# Fitting a helical minibinder to a HigB toxin

A binder that covers exposed β-strands has two kinds of chemistry to satisfy. Nonpolar side chains gain from being buried, while backbone groups and polar side chains need partners to replace the water they lose. This site on a bacterial HigB family toxin, from a type II toxin-antitoxin system, mixes both across its strands, neighboring loops and a helix.

The target sequence is: MNIAGKNLLDEFKKKHADASKWIDNWVADVEGSTWKTPQDIKDKYRSVDFLSNNKVIFDVKGNRYRLEVVVAYNTGSVLVKRIGTHAEYDKWEN

The starting design, an 83-residue minibinder, is: SKAEALKVKVDKAVKKAKKATDDEEAFKTVILMNNLAKTALQLSAASDSPGEKAFLSNLLQMLVQATLDLFVKVDAAKAARSQ

The two are predicted to dock like this:
């Protein structure tokens, strides 16, 4: 998968160093993966939440942070929409 | 044909991707191009014509390239705002 919006992840890692290793592993996993369906994500990420087939929320460091992305399965693309603390996530509008 | 009708939609979506100016337009256009790519793959799988398969493969490549080009623009815009 190709990823856009990595700048948001880089900025978040500066503010939240405890997320850095998880984010780096996630980026490497996504870039090495070929996600064709939501099930391909569910097979690797037990605690993922789907707002729709294309809008996916990952749990970062258990329940500490949330990563929202748009996944384009048929063009092999992932766009990072936003990342934040659990408290910030509770305020996100969908 | 269905493949020719798809080309019209692909051309419009690629033009929309080149004109996208904010993140909301980008998100919508990425999803639109993904849906058109799904249709191209479905039509290709159902076709017995090598020429039609090649035509549909070209449409898919146009959608993939337009998505990558849009990602470059989104990343550049975000980097500029961070400065």
């Amino acid at each position: 998968m190709n990823i856009a919006g990595k700048n948001l992840l880089d900025e978040f890692k500066k503010k939240h160093a405890d997320a850095s290793k998880w984010i780096d592993n996630w980026v490497a996993d996504v870039e090495g993966s070929t996600w064709k369906t939501p099930q391909d994500i569910k097979d690797k990420y037990r605690s993922v939440d789907f707002l729709s087939n294309n809008k996916v929320i990952f749990d970062v460091k258990g329940n500490r942070y949330r990563l929202e992305v748009v996944v384009a399965y048929n063009t092999g693309s992932v766009l990072v929409k936003r990342i934040g603390t659990h408290a910030e996530y509770d305020k996100w509008e969908n | 044909s269905k493949a020719e009708a798809l080309k019209v939609k692909v051309d419009k979506a690629v033009k929309k991707a080149k004109k996208a100016t904010d993140d909301e337009e980008a998100f919508k256009t990425v999803i639109l191009m993904n849906n058109l790519a799904k249709t191209a793959l479905q039509l290709s799988a159902a076709s017995d014509s090598p020429g039609e398969k090649a035509f549909l493969s070209n449409l898919l490549q146009m959608l993939v390239q337009a998505t990558l080009d849009l990602f470059v623009k989104v990343d550049a815009a975000k980097a500029a705002r961070s400065q």

The binder meets the target with its second and third helices. Each step makes one or more substitutions in the working design, the best-ranked sequence so far, and is judged against it. All structures and binding outcomes here are computed predictions, and none comes from an experiment.

## Phe27→Glu

Binder Phe27, on helix 2, rests against target Leu79 and Lys81. Would a glutamate suit that lysine better?

The variant scores far below the starting design. It has no reliably modelled binding mode, so there are no new contacts to inspect. The starting interface may depend on the ring's packing too much to give it up.

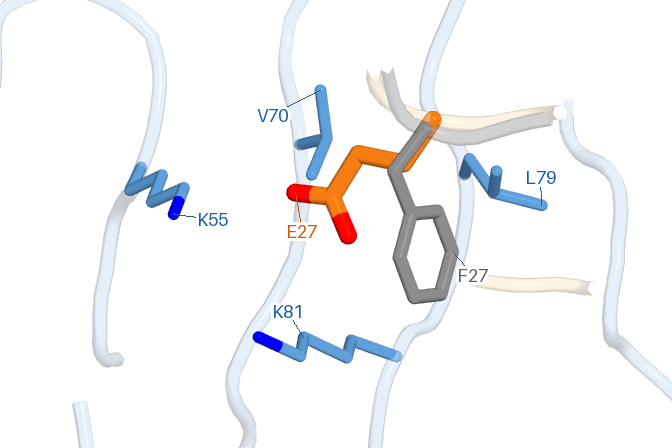
Phe27→Glu overlaid on the earlier pose, with the old side chain gray, the new one orange, and target Lys55, Val70, Leu79 and Lys81 blue. Only one of the repeated predictions is pictured each time, with dashes for its possible hydrogen bonds; the text follows the consensus of the predictions, so the two can differ.

## Ile31→Leu, Ala37→Leu and Leu68→Tyr

Binder Ile31, Ala37 and Leu68 touch target Val70, Asn74 and Asn2, respectively. What happens when the first is reshaped and the other two are enlarged?

The combination ranks far worse, and its placement on the target is uncertain. Crowding is plausible, but this step cannot say which substitution is responsible.

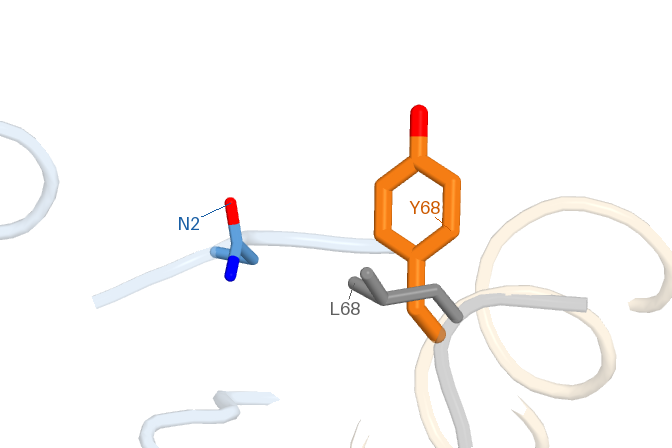
Leu68→Tyr overlaid on the earlier pose, beside target Asn2.

## Val64→Ile

On helix 3, binder Val64 contacts Thr75 in a target loop. Does isoleucine's extra carbon matter?

The ranking is essentially unchanged, and valine stays. Isoleucine meets the same threonine, suggesting that either β-branched side chain serves.

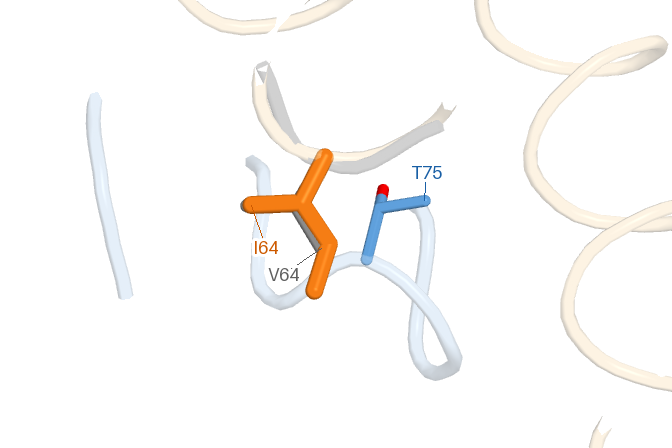
Val64→Ile beside target Thr75.

## Ala37→Leu

The methyl group of binder Ala37, on helix 2, sits against target Asn74. How does leucine fare here on its own?

It is computed to be strongly unfavorable, leaving no trustworthy model of the complex. The helix probably lies too close to this loop to admit a bulky side chain. This substitution alone could account for the earlier triple's result, though its companions remain untested singly.

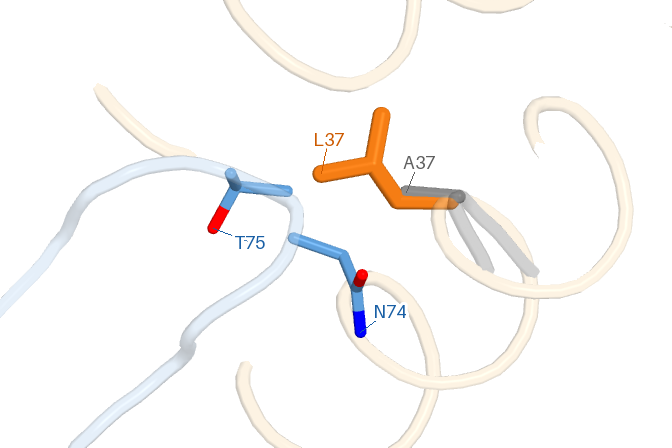
Ala37→Leu overlaid on the earlier pose, near target Asn74 and Thr75.

## Phe71→Gly

From helix 3, binder Phe71 spans target strand residues Ile3, Ala4, Ser77, Val78 and Leu79. What follows from removing its side chain?

Glycine ranks far lower, and the binder cannot be placed with confidence. The likely costs are an uncovered, largely nonpolar patch and a less stable helix, since glycine makes the backbone more flexible.

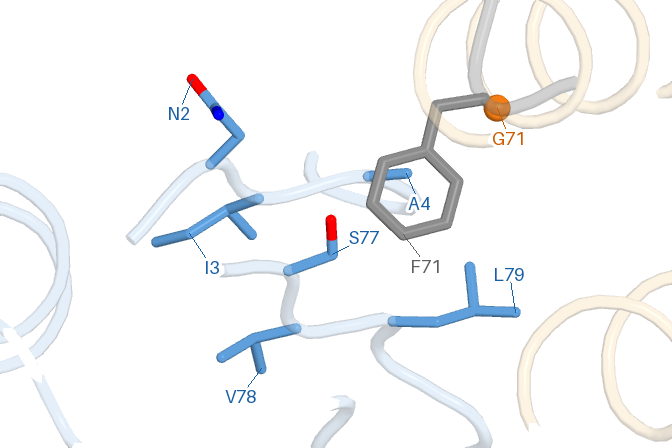
Phe71→Gly overlaid on the earlier pose, facing target Ile3, Ala4, Ser77, Val78 and Leu79.

## Leu41→Lys

Binder Leu41, on helix 2, leans on target Asn74. How does a longer side chain with a charged tip compare?

Lysine scores above leucine and joins the working design. It keeps the packing and adds a hydrogen bond to the Asn74 backbone, while binder Ile31 gains contact with target Asn53. Lysine probably suits this polar loop because its carbon chain can lie against the surface while its amine reaches a carbonyl.

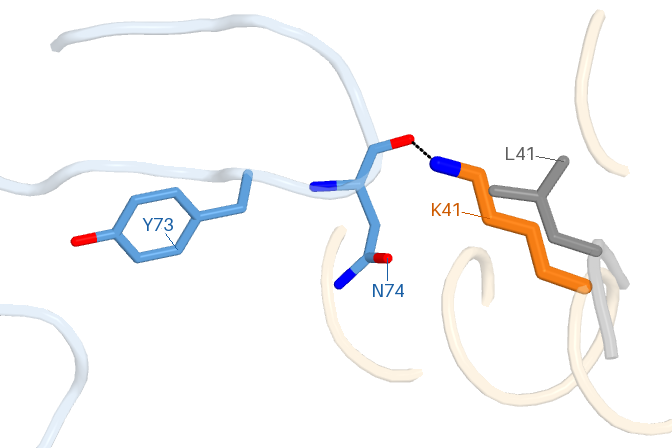
Leu41→Lys beside target Tyr73 and Asn74.

## Val64→Ile, Phe71→Leu and Ser82→Asn

Along binder helix 3, Val64 touches target Thr75, Phe71 covers the strands, and Ser82 hydrogen-bonds to target Glu11. What do three fairly conservative substitutions add up to?

The variant ranks about level and is not carried forward. Ile64 still meets Thr75, Leu71 covers only Ala4 and Leu79, and Asn82 just grazes Glu11. Binder Thr67 gains contact with target Thr75, while Ile31 loses target Asn53. Gains and losses may offset one another.

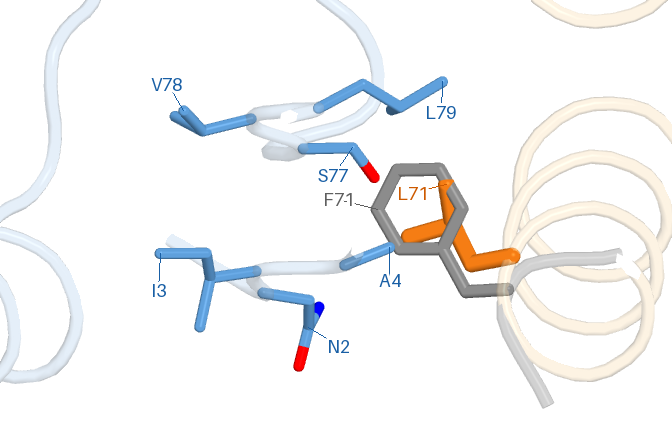
Phe71→Leu facing target Ile3, Ala4, Ser77, Val78 and Leu79.

## Phe27→Asp, Val30→Met and Phe71→Met

Both binder phenylalanines contact target Leu79 and nearby residues, while binder Val30 only skims target Ala72 and Leu79. Can a short acid and two flexible methionines take their places?

Together they are expected to hurt greatly, and no dependable complex emerges. Losing both rings while lengthening residue 30 may disrupt the fit around Leu79, but the effects cannot be separated.

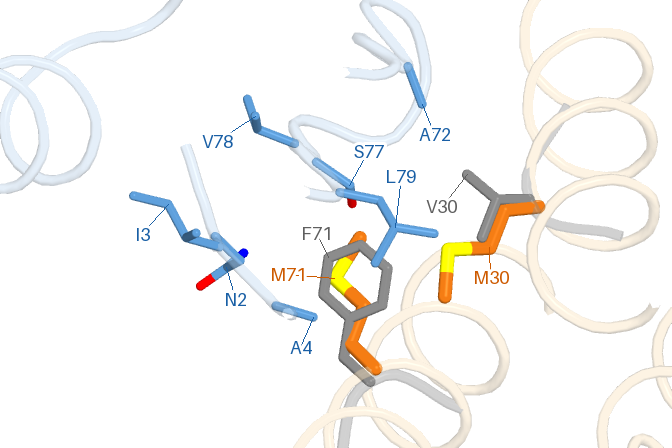
Phe71→Met and Val30→Met overlaid on the earlier pose, near target Ala4, Ala72, Ser77 and Leu79.

## Lys38→Arg

Binder Lys38, on helix 2, also lies against target Asn74. Does it matter which side chain carries the positive charge?

Arginine ranks worse, so lysine remains. The Asn74 contact persists, but binder Ile31 no longer meets target Asn53. The broader guanidinium group may shift the helix, although the local contacts offer no clear explanation.

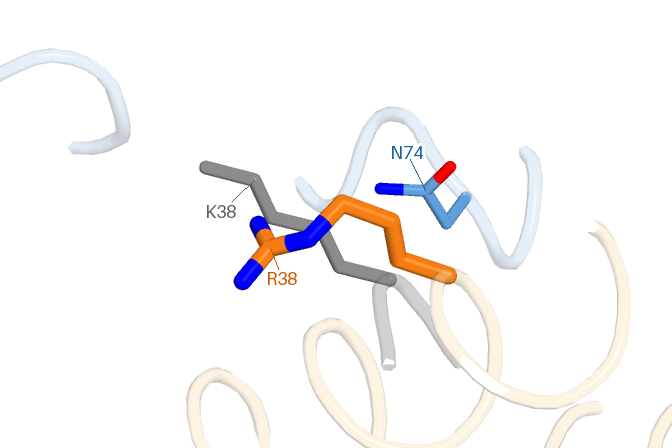
Lys38→Arg beside target Asn74.

## Val30→Lys

Binder Val30, on helix 2, is only just within reach of target Ala72 and Leu79. What would a lysine do in that space?

This variant scores far below the working design, with no convincing bound arrangement. Despite its light contact, valine faces nonpolar surface, where a long, charged side chain would probably be crowded and deprived of water.

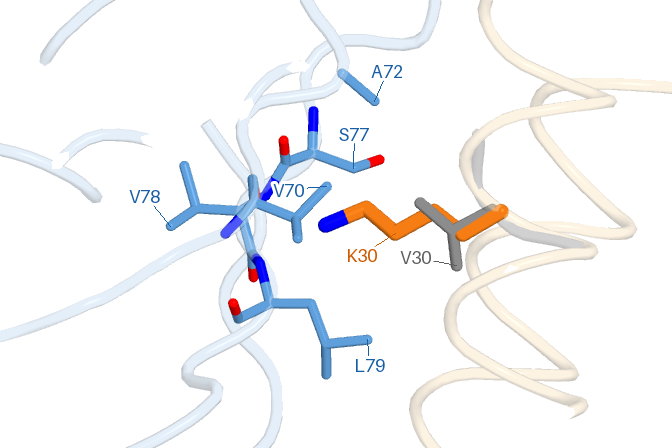
Val30→Lys overlaid on the earlier pose, near target Val70, Ala72 and Leu79.

## Phe71→Ile

Binder Phe71 stretches from target Ile3 and Ala4 across to Ser77, Val78 and Leu79. How does a smaller, branched hydrocarbon compare?

The two score about the same, and phenylalanine is retained. Ile71 touches just Ala4 and Leu79. Binder Val30 and Thr67 pick up target Leu79 and Thr75, respectively, while Ile31 loses target Asn53. Set beside glycine, this suggests that nonpolar bulk matters more here than aromaticity.

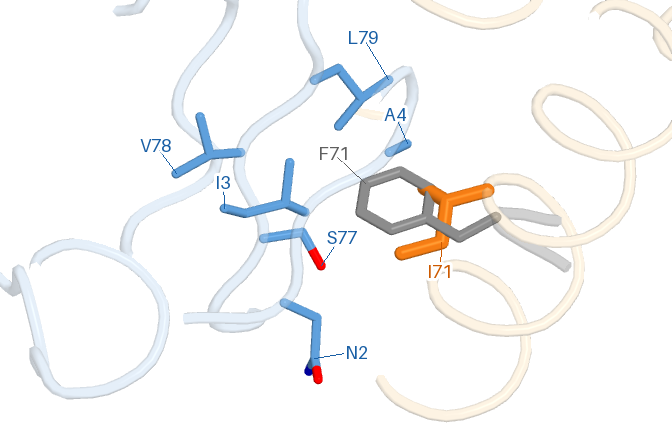
Phe71→Ile facing target Ile3, Ala4, Ser77, Val78 and Leu79.

## Lys41→Asn

Binder Lys41 lies along target Asn74 and hydrogen-bonds to its backbone. Can asparagine, another donor, do the same job?

The substitution is computed to be unfavorable. Asn41 loses the hydrogen bond and hardly reaches Asn74. Taken with leucine's result, this implies that the position benefits from both length and a polar tip.

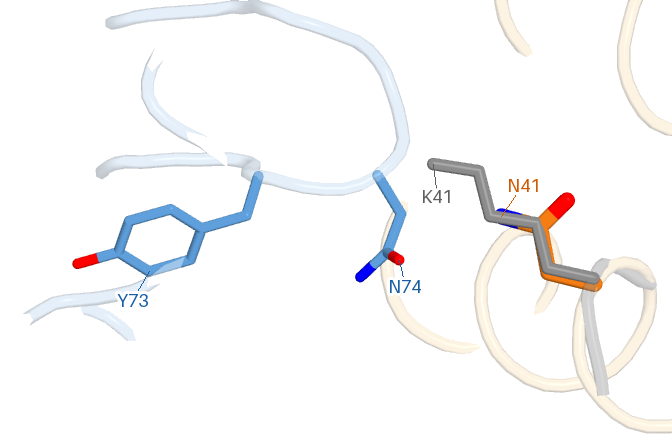
Lys41→Asn beside target Tyr73 and Asn74.

## Leu68→Val

Binder Leu68, on helix 3, contacts target Asn2. What is the effect of shortening it?

Valine ranks lower and is left behind. It makes only a glancing contact with Asn2. Reduced packing may contribute, as may β-branching, which makes valine a poorer helix former than leucine.

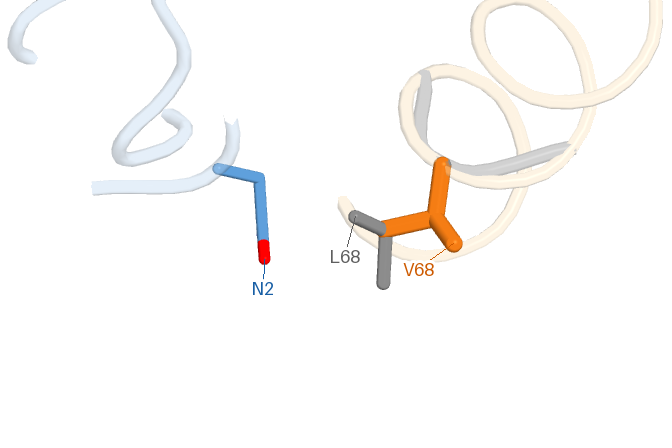
Leu68→Val beside target Asn2.

## Asn34→Ser

Binder Asn34, on helix 2, nestles against target Ala72 and Asn74, with hydrogen bonds to the Tyr73 and Asn74 backbone and the Asn74 side chain. Will a hydroxyl serve in place of its amide?

Serine scores below asparagine. It keeps only the Ala72 contact and the bond to the Asn74 backbone. Binder Lys41, Phe71 and Asp75 each lose some packing too, although Phe27 gains target Val70. The longer amide, with separate donor and acceptor groups, probably helps seat the whole binder.

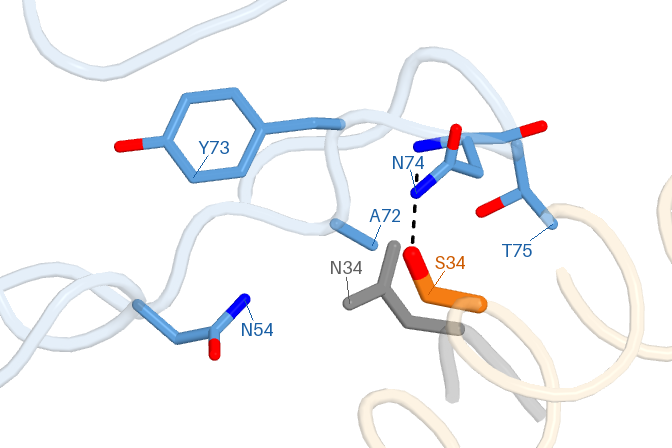
Asn34→Ser among target Asn54, Ala72, Tyr73, Asn74 and Thr75.

## Lys78→Gln

Near the end of helix 3, binder Lys78 currently touches target Gly5 and Asn7. What changes when a neutral amide replaces its charge?

Glutamine ranks far higher and enters the working design. It holds both contacts and adds target Leu8. Besides fitting more closely, it may relieve repulsion, since target Lys6 is nearby and the start of a helix, which this residue faces, generally disfavors positive charge.

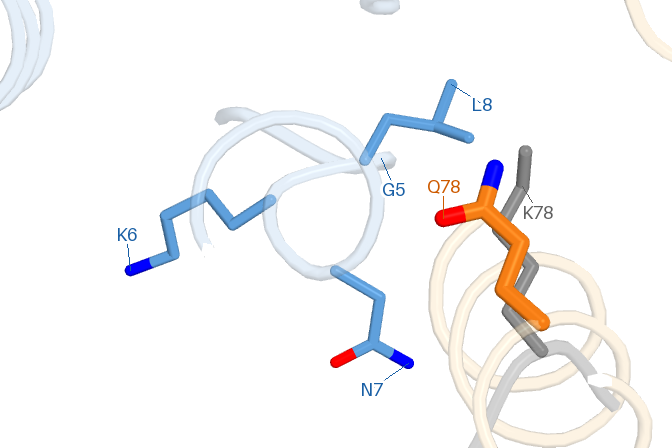
Lys78→Gln beside target Gly5, Lys6, Asn7 and Leu8.

## Asp22→Thr

Asp22 sits in a binder loop and makes no consistent contact with the target. Does removing its charge have an effect from that distance?

The substitution is computed to be roughly neutral and is not adopted at this step. Threonine likewise finds no lasting partner on the target, which probably explains the indifference.

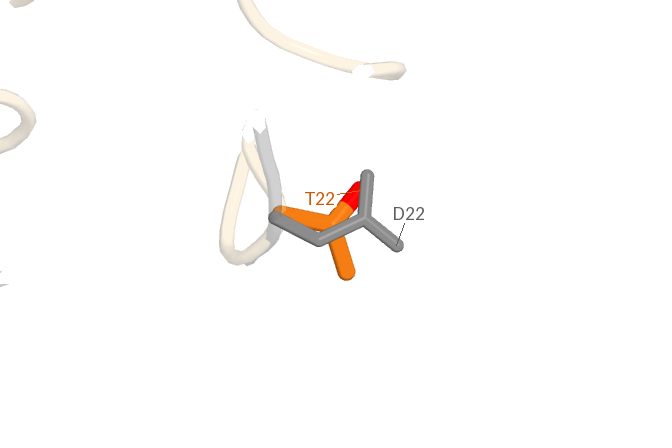
Asp22→Thr, with no target residue close enough to be drawn.

## Asp22→Thr, Phe27→Glu and Leu68→Lys

Binder Asp22 lies away from the interface, Phe27 now rests on target Leu79, Val80 and Lys81, and Leu68 meets target Asn2. How do these three substitutions behave together?

The trio ranks better, and all three are carried forward. Glu27 forms salt bridges with target Lys55 and Lys81 while packing against Val70 and Lys81. Thr22 still has no steady contact, and Lys68 only brushes Asn2.

The salt bridges are a tempting explanation, but no variant isolates them in this background, and the same glutamate scores far below phenylalanine in the starting design. Perhaps Lys41 and Gln78 now secure the binder well enough for the charges to pair, or perhaps the accompanying substitutions contribute.

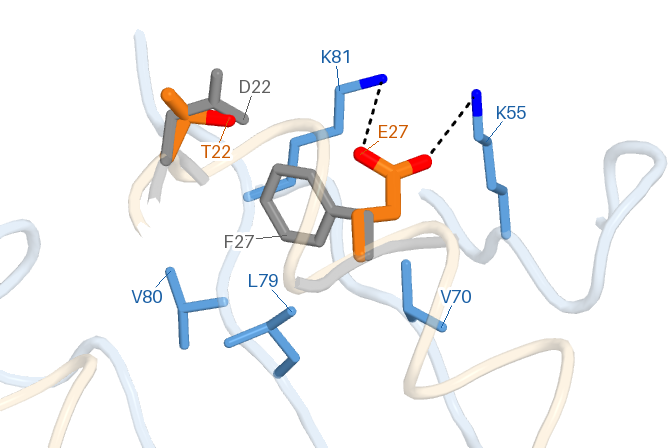
Phe27→Glu and Asp22→Thr, shown with target Lys55, Val70, Leu79, Val80 and Lys81.

## Lys38→Gln, Thr67→Leu and Phe71→Leu

Binder Lys38 contacts target Asn74, Thr67 lightly touches target Thr75 and Ser77, and Phe71 spans the strands. What comes of removing a charge and redistributing bulk along helix 3?

The set is expected to hurt substantially and is dropped. Gln38 keeps Asn74, and Leu67 settles against Thr75 and Ser77, but Leu71 reaches only target Ala4. Binder Asn34 also trades its hydrogen bond to the Asn74 side chain for simple packing. That loss may matter, as may losing target Leu79, which the tolerated replacements at position 71 both contact. No single substitution can take the blame.

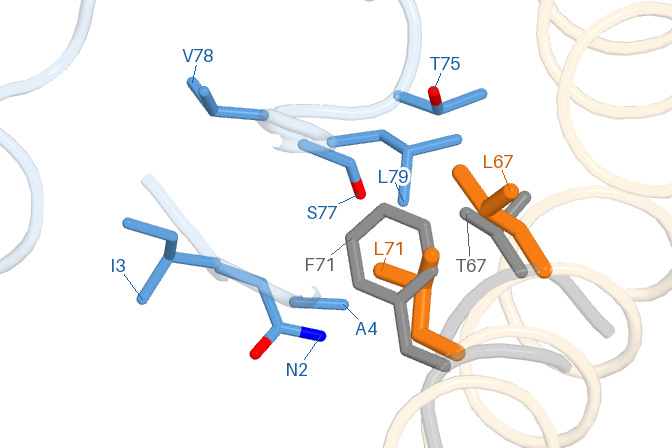
Phe71→Leu and Thr67→Leu near target Ala4, Thr75, Ser77 and Leu79.

## What this target wants from a binder

The best design overall carries Asp22→Thr, Phe27→Glu, Leu41→Lys, Leu68→Lys and Lys78→Gln. It ranks far higher than the start, and its interface is predicted with confidence.

Its sequence is: SKAEALKVKVDKAVKKAKKATTDEEAEKTVILMNNLAKTAKQLSAASDSPGEKAFLSNLLQMLVQATKDLFVKVDAAQAARSQ

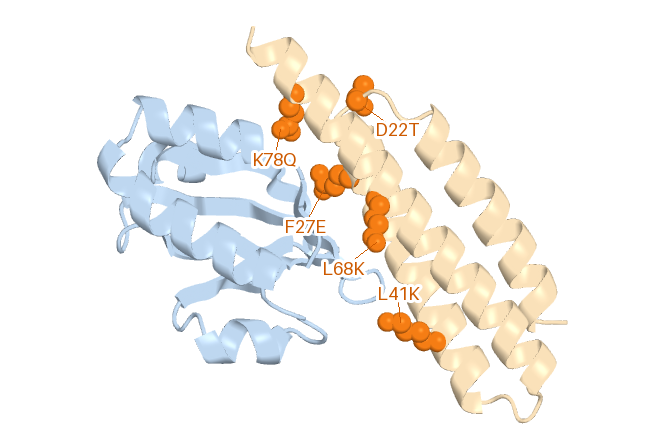
The final complex, with the target pale blue, the binder pale orange and side chains that differ from the start as orange spheres.

At the target loop around Asn74, the predictions favor hydrogen bonds to the backbone, supplied by an amide at binder position 34 and a long donor, lysine, at 41. Between them, position 37 does best kept small, and lysine is preferred to arginine at 38.

Over the strands, they favor a substantial nonpolar side chain at binder position 71 that reaches both target Ala4 and Leu79, with phenylalanine and isoleucine comparable where directly compared. Binder Ile31 and Val64 provide flanking contacts. Near the target helix, neutral glutamine is strongly preferred to lysine at 78, alongside modelled hydrogen bonds from binder Asp75 to the target Gly5 backbone and from Ser82 to target Glu11. Glutamate at 27 can pair with target Lys55 and Lys81, but is favored only in the company of the other retained substitutions.

The predictions argue against bulk at binder position 37, lysine at 30, glycine at 71, valine at 68 and shorter polar side chains at 34 and 41. They also suggest, through position 27, that a substitution's value can depend on the rest of the design.